The target is a VWFA domain-containing protein, or possibly a single domain of it. Its site is largely helical, mixing arginines and a few acidic residues with hydrophobic patches and an aromatic loop.

Target sequence: MATLRAKRAARLDARHLRYRRQEGAGAVLHCFVLDCSGSMLAGERLARAKGLLVALFDRAYRERADIALVCFGGGRAEVRRQPGAAHWWNERWVAPIGGGGGTPLSLGLASAATVLARAARRKPTHRRRLWLLTDGRTNERPEAPSSADEIVVVDFDEGAIRAGRCAQLAHAWDAQYVSAVALSDG

We start from this helical, 66-residue minibinder: NSEERMFKAFRKALKLSGFSEKEIEEISKEFDYEEANKLYHELSDGLSDEKREELVKYRMKIYSQQ

Backbone model:
Amino acid sequence: MATLRAKRAARLDARHLRYRRQEGAGAVLHCFVLDCSGSMLAGERLARAKGLLVALFDRAYRERADIALVCFGGGRAEVRRQPGAAHWWNERWVAPIGGGGGTPLSLGLASAATVLARAARRKPTHRRRLWLLTDGRTNERPEAPSSADEIVVVDFDEGAIRAGRCAQLAHAWDAQYVSAVALSDG
Amino acid sequence: NSEERMFKAFRKALKLSGFSEKEIEEISKEFDYEEANKLYHELSDGLSDEKREELVKYRMKIYSQQ
């Protein structure tokens, strides 16, 4: 056991000896804004969002990018991850937010804007990309968050034949639009 | 559960890195969740682009299940 473990550790260490982690100008912060409301429980949408976020976190780690996570629902927003390296995943970060009322999308975006504004002051040379993950079931028409250099709207309402609320929002923001299915399938 | 999914991803990373099934079973018994999670990322960084994409798609699939 000890001998095998030592041999396996040495092999793993040798494979990674030349690996070098660098941060520099042009590094990226990915700020994810996830809809954790009740409508996202339907059709396994939140479970699919979890799988997608795990994959995006893995890619962010490889790119030496930071990640942040804001969830909204139930009339509030919660910062589930402050900006940092994507070397951990905790499934509780995507737990639903119960309750009702309020303007949860606007609250989620306002919370994300605060996170991004702070990041802009601390690391002004880093790019800030905001990802909105939602099914678009809202009457809200919020403004684009001002501290994001790029915005991607990921649409979890995959049954729409014509442009839905997510596509309309992305168009109003001059943001990139993508369906969750298309992003998952590659 | 979360721990089971992490160990599934870890085992897949070891397989794609060239470890045998016997080696994977021994390593899996020796590493806890925290160690496995850290080594997962190191293993992933050592893979070819093709194998890394396979690993990422696998992890996405298992985490998308209930």

Every structure and outcome here is a computed prediction, with no experiment behind it. Each trial makes replacements in the parent, the best design so far, and is judged against it.

Binder Arg59 lies against target Val54 and forms a salt bridge with Asp58. In the model, does R59M tighten or loosen the complex? Neither, appreciably, so the parent stays. Methionine touches target Val54 and Trp89, and the binder shifts, trading hydrogen bonds to the target's backbone for polar contacts with Glu91 and Arg92. Gains and losses may cancel.

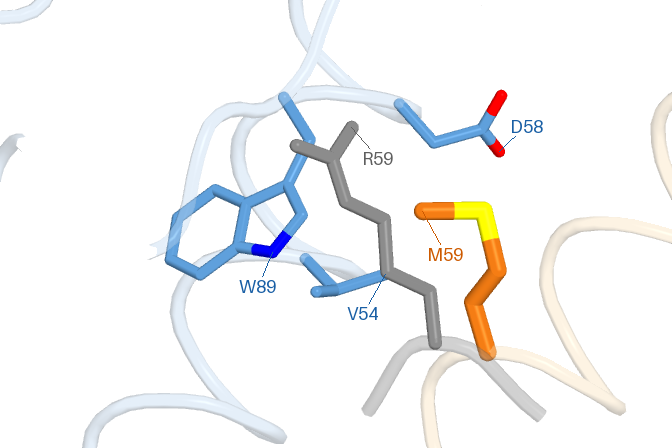
R59M with target Val54, Asp58 and Trp89; close-ups show the old side chain in gray, the new in orange and target residues in blue. These views use one predicted model apiece and draw its polar contacts as dashes; the text follows the consensus of the predictions, so the two can differ.

Binder Ser2 touches target Glu91, while binder Asn37 hydrogen-bonds to the backbone of target His87 and rests on Trp88. Where would you sort S2E/N37Q: predicted stronger, weaker or unchanged? Much weaker, with no dependable placement on the target. Glutamate may repel Glu91, or glutamine may be too long for the hydrogen bond.

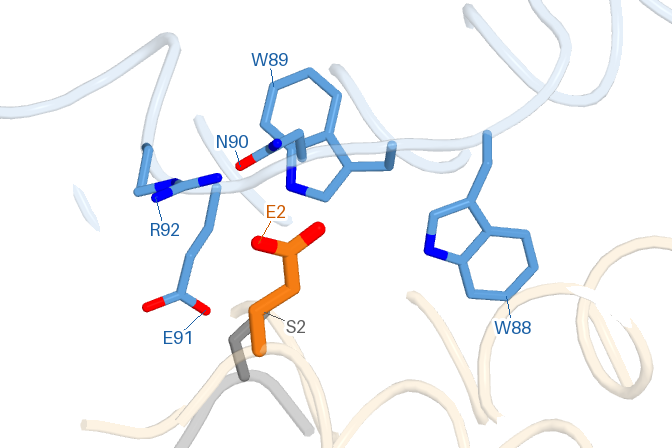
S2E beside the target stretch from Trp88 to Arg92.

S2D/N37M changes the same binder residues, the serine by target Glu91 and the asparagine by His87 and Trp88. Which way does predicted binding move? Sharply downward, and the model cannot settle on an arrangement. An acid near Glu91 could be responsible, as could methionine's inability to supply asparagine's hydrogen bond.

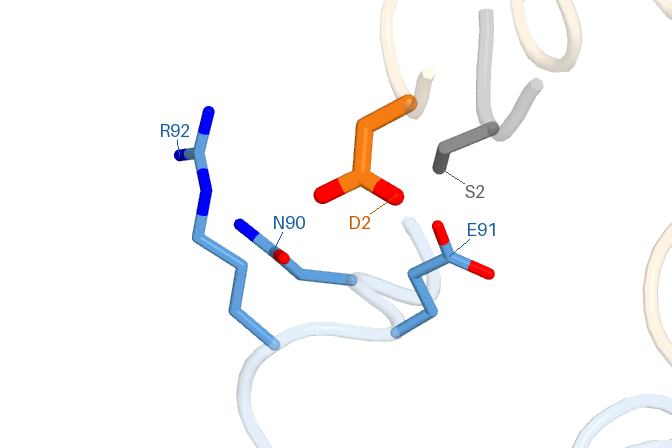
S2D with target Asn90, Glu91 and Arg92.

Binder Arg5 pairs with target Glu91 near Lys50, and binder Arg59 pairs with target Asp58. Would you expect R5K/R59H to destabilise the complex? Yes, the prediction is severe destabilisation, leaving no trustworthy contacts. Lysine keeps the charge with less reach, and histidine is short and mostly neutral, so either salt bridge might suffer.

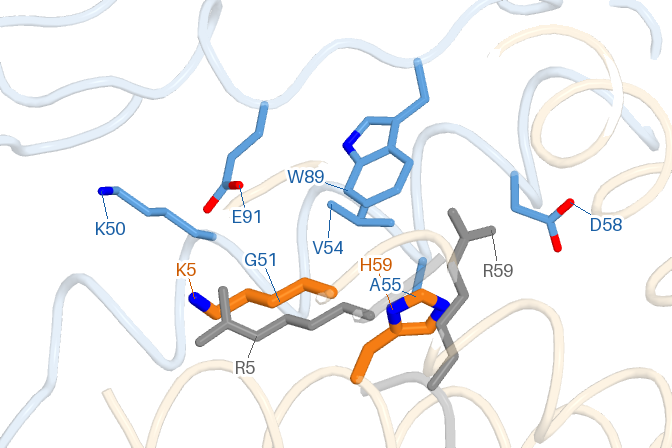
R5K and R59H among target residues including Lys50, Val54, Asp58 and Glu91.

Binder Asp45 only grazes target Arg62, whereas binder Asn37 holds the loop at target His87 and Trp88. Is N37M/D45R predicted to gain or lose affinity? To lose a great deal, with the binder's position left uncertain. Removing the hydrogen bond and bringing positive charge toward target arginines are both plausible costs.

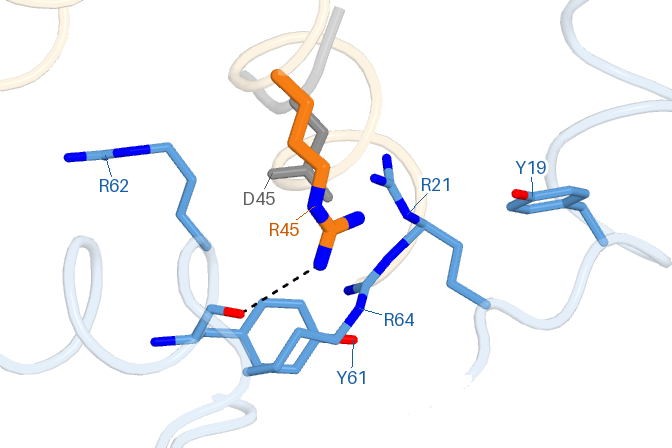
D45R with target Tyr19, Arg21, Tyr61, Arg62 and Arg64.

Binder Glu42 has no consistent partner, and binder Arg52 lies against target Arg62 despite their like charges. Does E42N/R52E tighten or loosen the modelled complex? It loosens it greatly, and no reliable arrangement emerges. Simple charge matching would favor glutamate beside Arg62, so the contacts do not explain this.

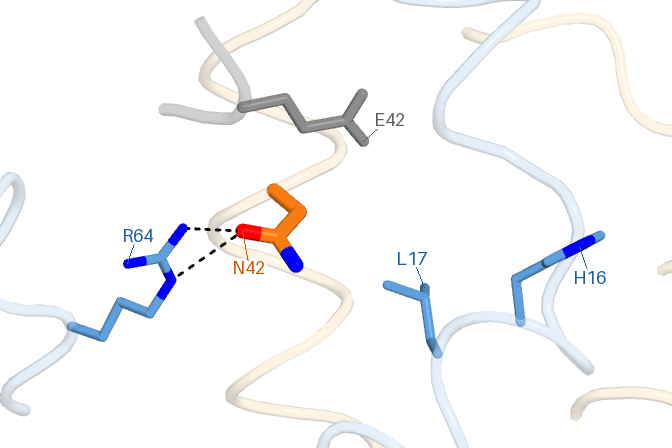
E42N with target His16, Leu17 and Arg64.

Binder Tyr63 sits against target Val54, Trp89 and Glu91, while binder Asp45 brushes target Arg62. Does D45R/Y63F belong with the stronger, weaker or unchanged predicted binders? With the weaker. Phenylalanine keeps tyrosine's neighbors, and the new arginine approaches target Arg64. Repulsion is a reasonable suspect, though the missing hydroxyl could also matter.

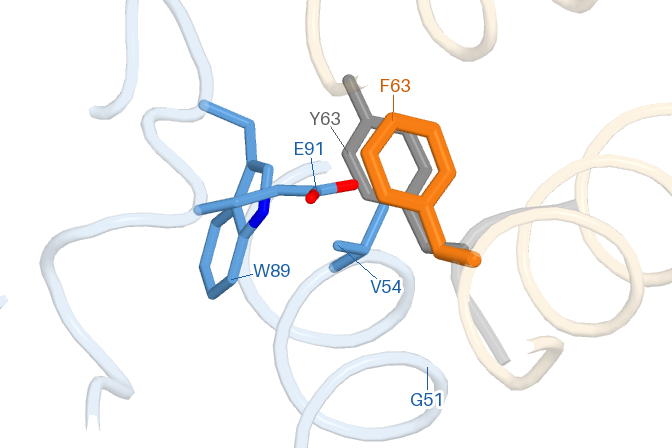
Y63F with target Gly51, Val54, Trp89 and Glu91.

Now take S2K alone, replacing the binder serine that touches target Glu91. In which direction does computed binding go? Steeply down, with no convincing placement. Lysine ought to complement glutamate, so this position may care more about size, or serine's role at the start of a helix, than about charge.

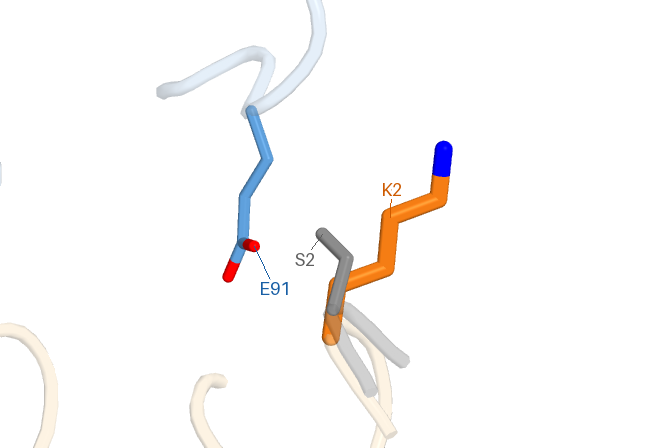
S2K beside target Glu91.

D45I puts a hydrophobic side chain where binder Asp45 scarcely reaches target Arg62. Should we expect it to destabilise the complex? No, the modelled complex is greatly stabilised, and this becomes the parent. Isoleucine settles against target Tyr19, suggesting that this spot rewards nonpolar contact despite the arginines around it.

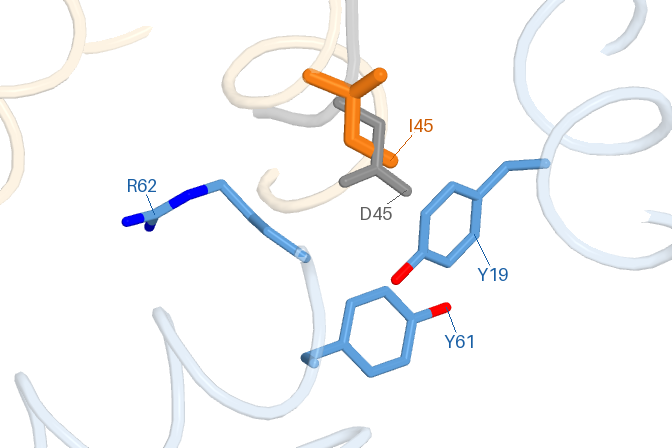
D45I with target Tyr19, Tyr61 and Arg62.

In this parent, binder Val56 only skims target Ala55 and Arg62. Is V56I expected to gain or lose affinity? Neither; predicted affinity stays about the same, and we keep the parent. Isoleucine reaches the target's Ala55, Asp58 and Arg59, and that target arginine gains a salt bridge with binder Glu53. Added contacts need not improve a prediction.

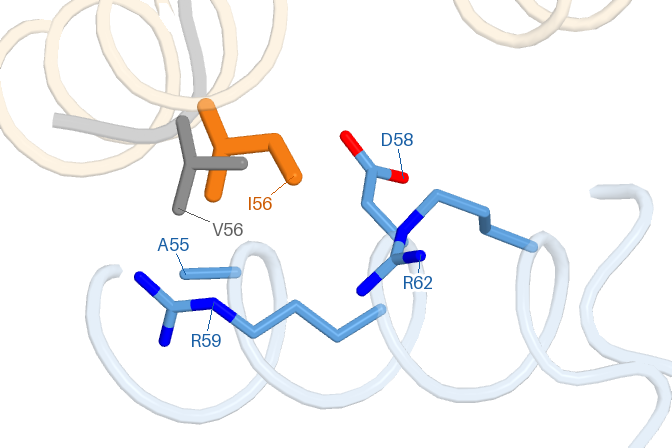
V56I with target Ala55, Asp58, Arg59 and Arg62.

Binder Ser2 still rests on target Glu91, and binder Arg52 still sits beside the like-charged target Arg62. Does S2Y/R52Q tighten or loosen the computed complex? It loosens it severely, and the model gives no credible position for the binder. A bulky ring may not fit where serine does, or the arginine may contribute more than its charge suggests; this trial cannot separate the two.

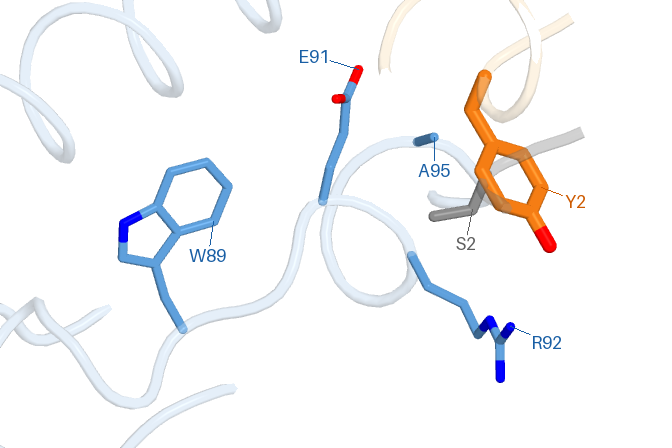
S2Y with target Trp89, Glu91, Arg92 and Ala95.

Binder Gln65, near the chain's end, makes glancing contact with target Lys50. How would you class Q65D: predicted stronger, weaker or unchanged? Weaker. Aspartate still hardly meets Lys50, while distant contacts rearrange, with binder Ile27 moving from target Arg8 to Leu4. The local contacts offer no clear cause.

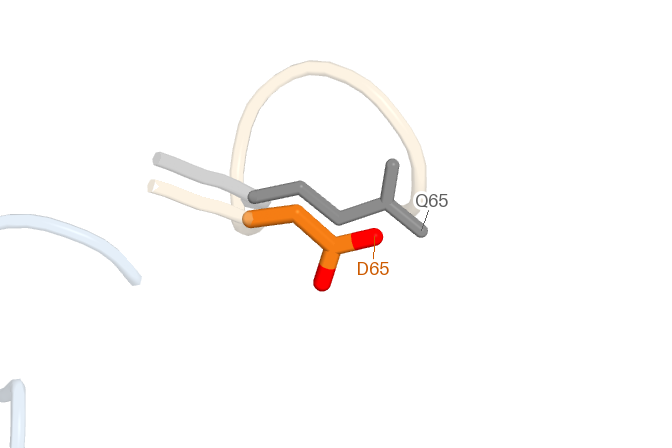
Q65D, with no target residue near enough to draw.

Binder His41 touches target Asp58, Tyr61 and His87, hydrogen-bonding to the His87 backbone, and binder Val56 lightly meets target Ala55 and Arg62. Which way does H41Y/V56I move predicted binding? Upward, and both replacements are carried forward. Tyrosine lies against target Tyr61, His87 and Trp88, isoleucine repeats its earlier contacts, and binder Asn37 switches its hydrogen bond to the backbone of target Trp89. Since V56I alone changes little, the larger ring among aromatic neighbors probably drives the gain, perhaps with isoleucine's help.

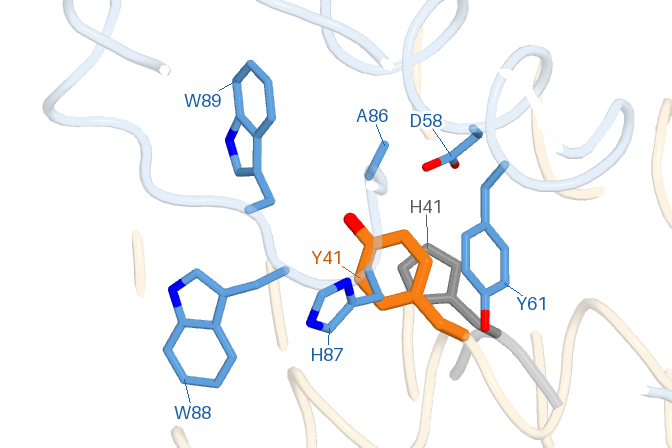
H41Y among target residues including Tyr61, His87 and Trp88.

Binder Phe31, in a loop, leans on target Arg5, while binder Ser44 has no lasting target contact. Would you expect F31Y/S44L to destabilise the complex? No, it is predicted to be more stable, and this design becomes the parent. Leucine meets target Asp58, tyrosine just brushes target Leu12, and binder Asn37 returns to the backbone of target His87. Leucine may fill a gap, but neither replacement is tested alone.

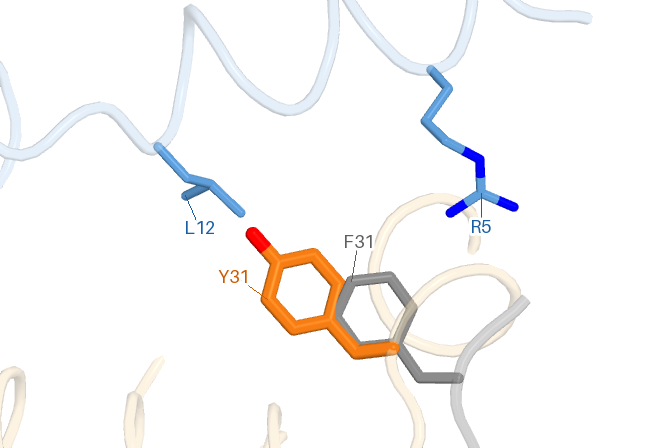
F31Y with target Arg5 and Leu12.

In this parent, binder Arg59 touches target Val54 and keeps its salt bridge with target Asp58. Is R59L predicted to gain or lose affinity? To lose heavily, with no well-defined complex to inspect, so the parent stays. The lost salt bridge may not be the whole story, because methionine is tolerated here in the starting design. Perhaps flexible methionine can reach target Trp89 where branched leucine cannot, although the two parents also differ.

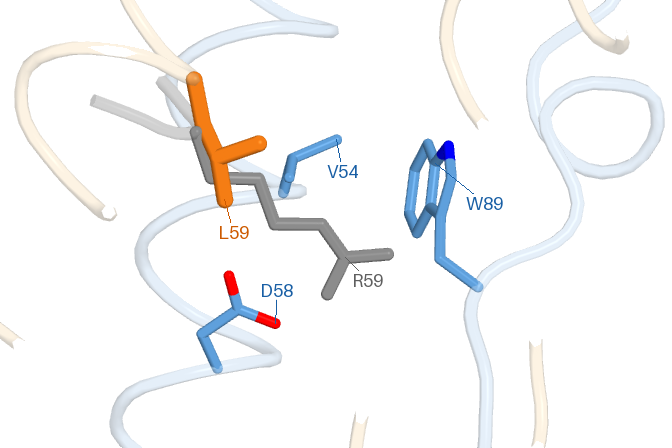
R59L with target Val54, Asp58 and Trp89.

The best design overall carries F31Y/H41Y/S44L/D45I/I56 in place of the starting residues, the last from V56I. Its interface is modelled with confidence, and it is predicted to bind far better than the start.

Final sequence: NSEERMFKAFRKALKLSGFSEKEIEEISKEYDYEEANKLYYELLIGLSDEKREELIKYRMKIYSQQ

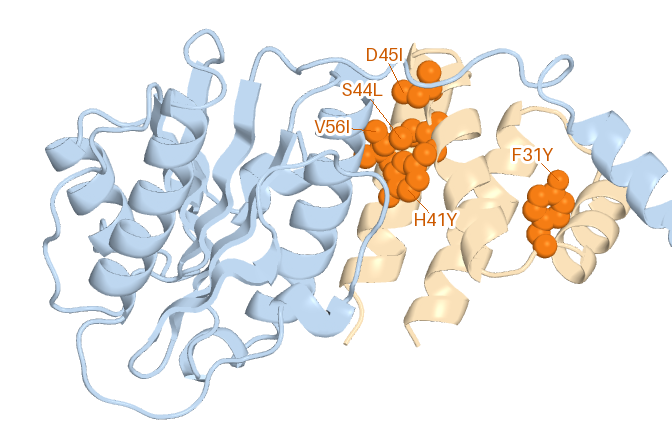
The whole final complex, with the target in pale blue, the binder in pale orange and the side chains that differ from the start as orange spheres.

What, then, does this target want from a binder? The predictions favor nonpolar and aromatic side chains along the binder's third helix. The clearest case is Ile45, which first meets target Tyr19 and in the final complex lies against Tyr61 and Arg62. Binder Tyr41 fits among target Tyr61, His87 and Trp88, and binder Leu44 may help beside target Asp58. On the fourth helix, binder Ile56, Met60 and Tyr63 cover the target surface around Gly51, Val54, Ala55 and Trp89.

Around this core, the favored designs keep their polar contacts: binder Asn37 with the backbone of the target's aromatic loop, binder Tyr40 and Arg59 with target Asp58, and binder Arg5 and the small Ser2 with target Glu91. Glutamates on the binder's second helix pair with target Arg8 and Arg11, though no trial probes them.

The predictions argue against lysine at binder position 2, leucine at 59 and aspartate at 65. They also discourage other replacements of binder Ser2, arginine at 45 and changes to Arg5, Asn37 or Arg52, though that evidence comes only from paired replacements. Overall, they favor improving the nonpolar fit while preserving the polar contacts over matching charges alone.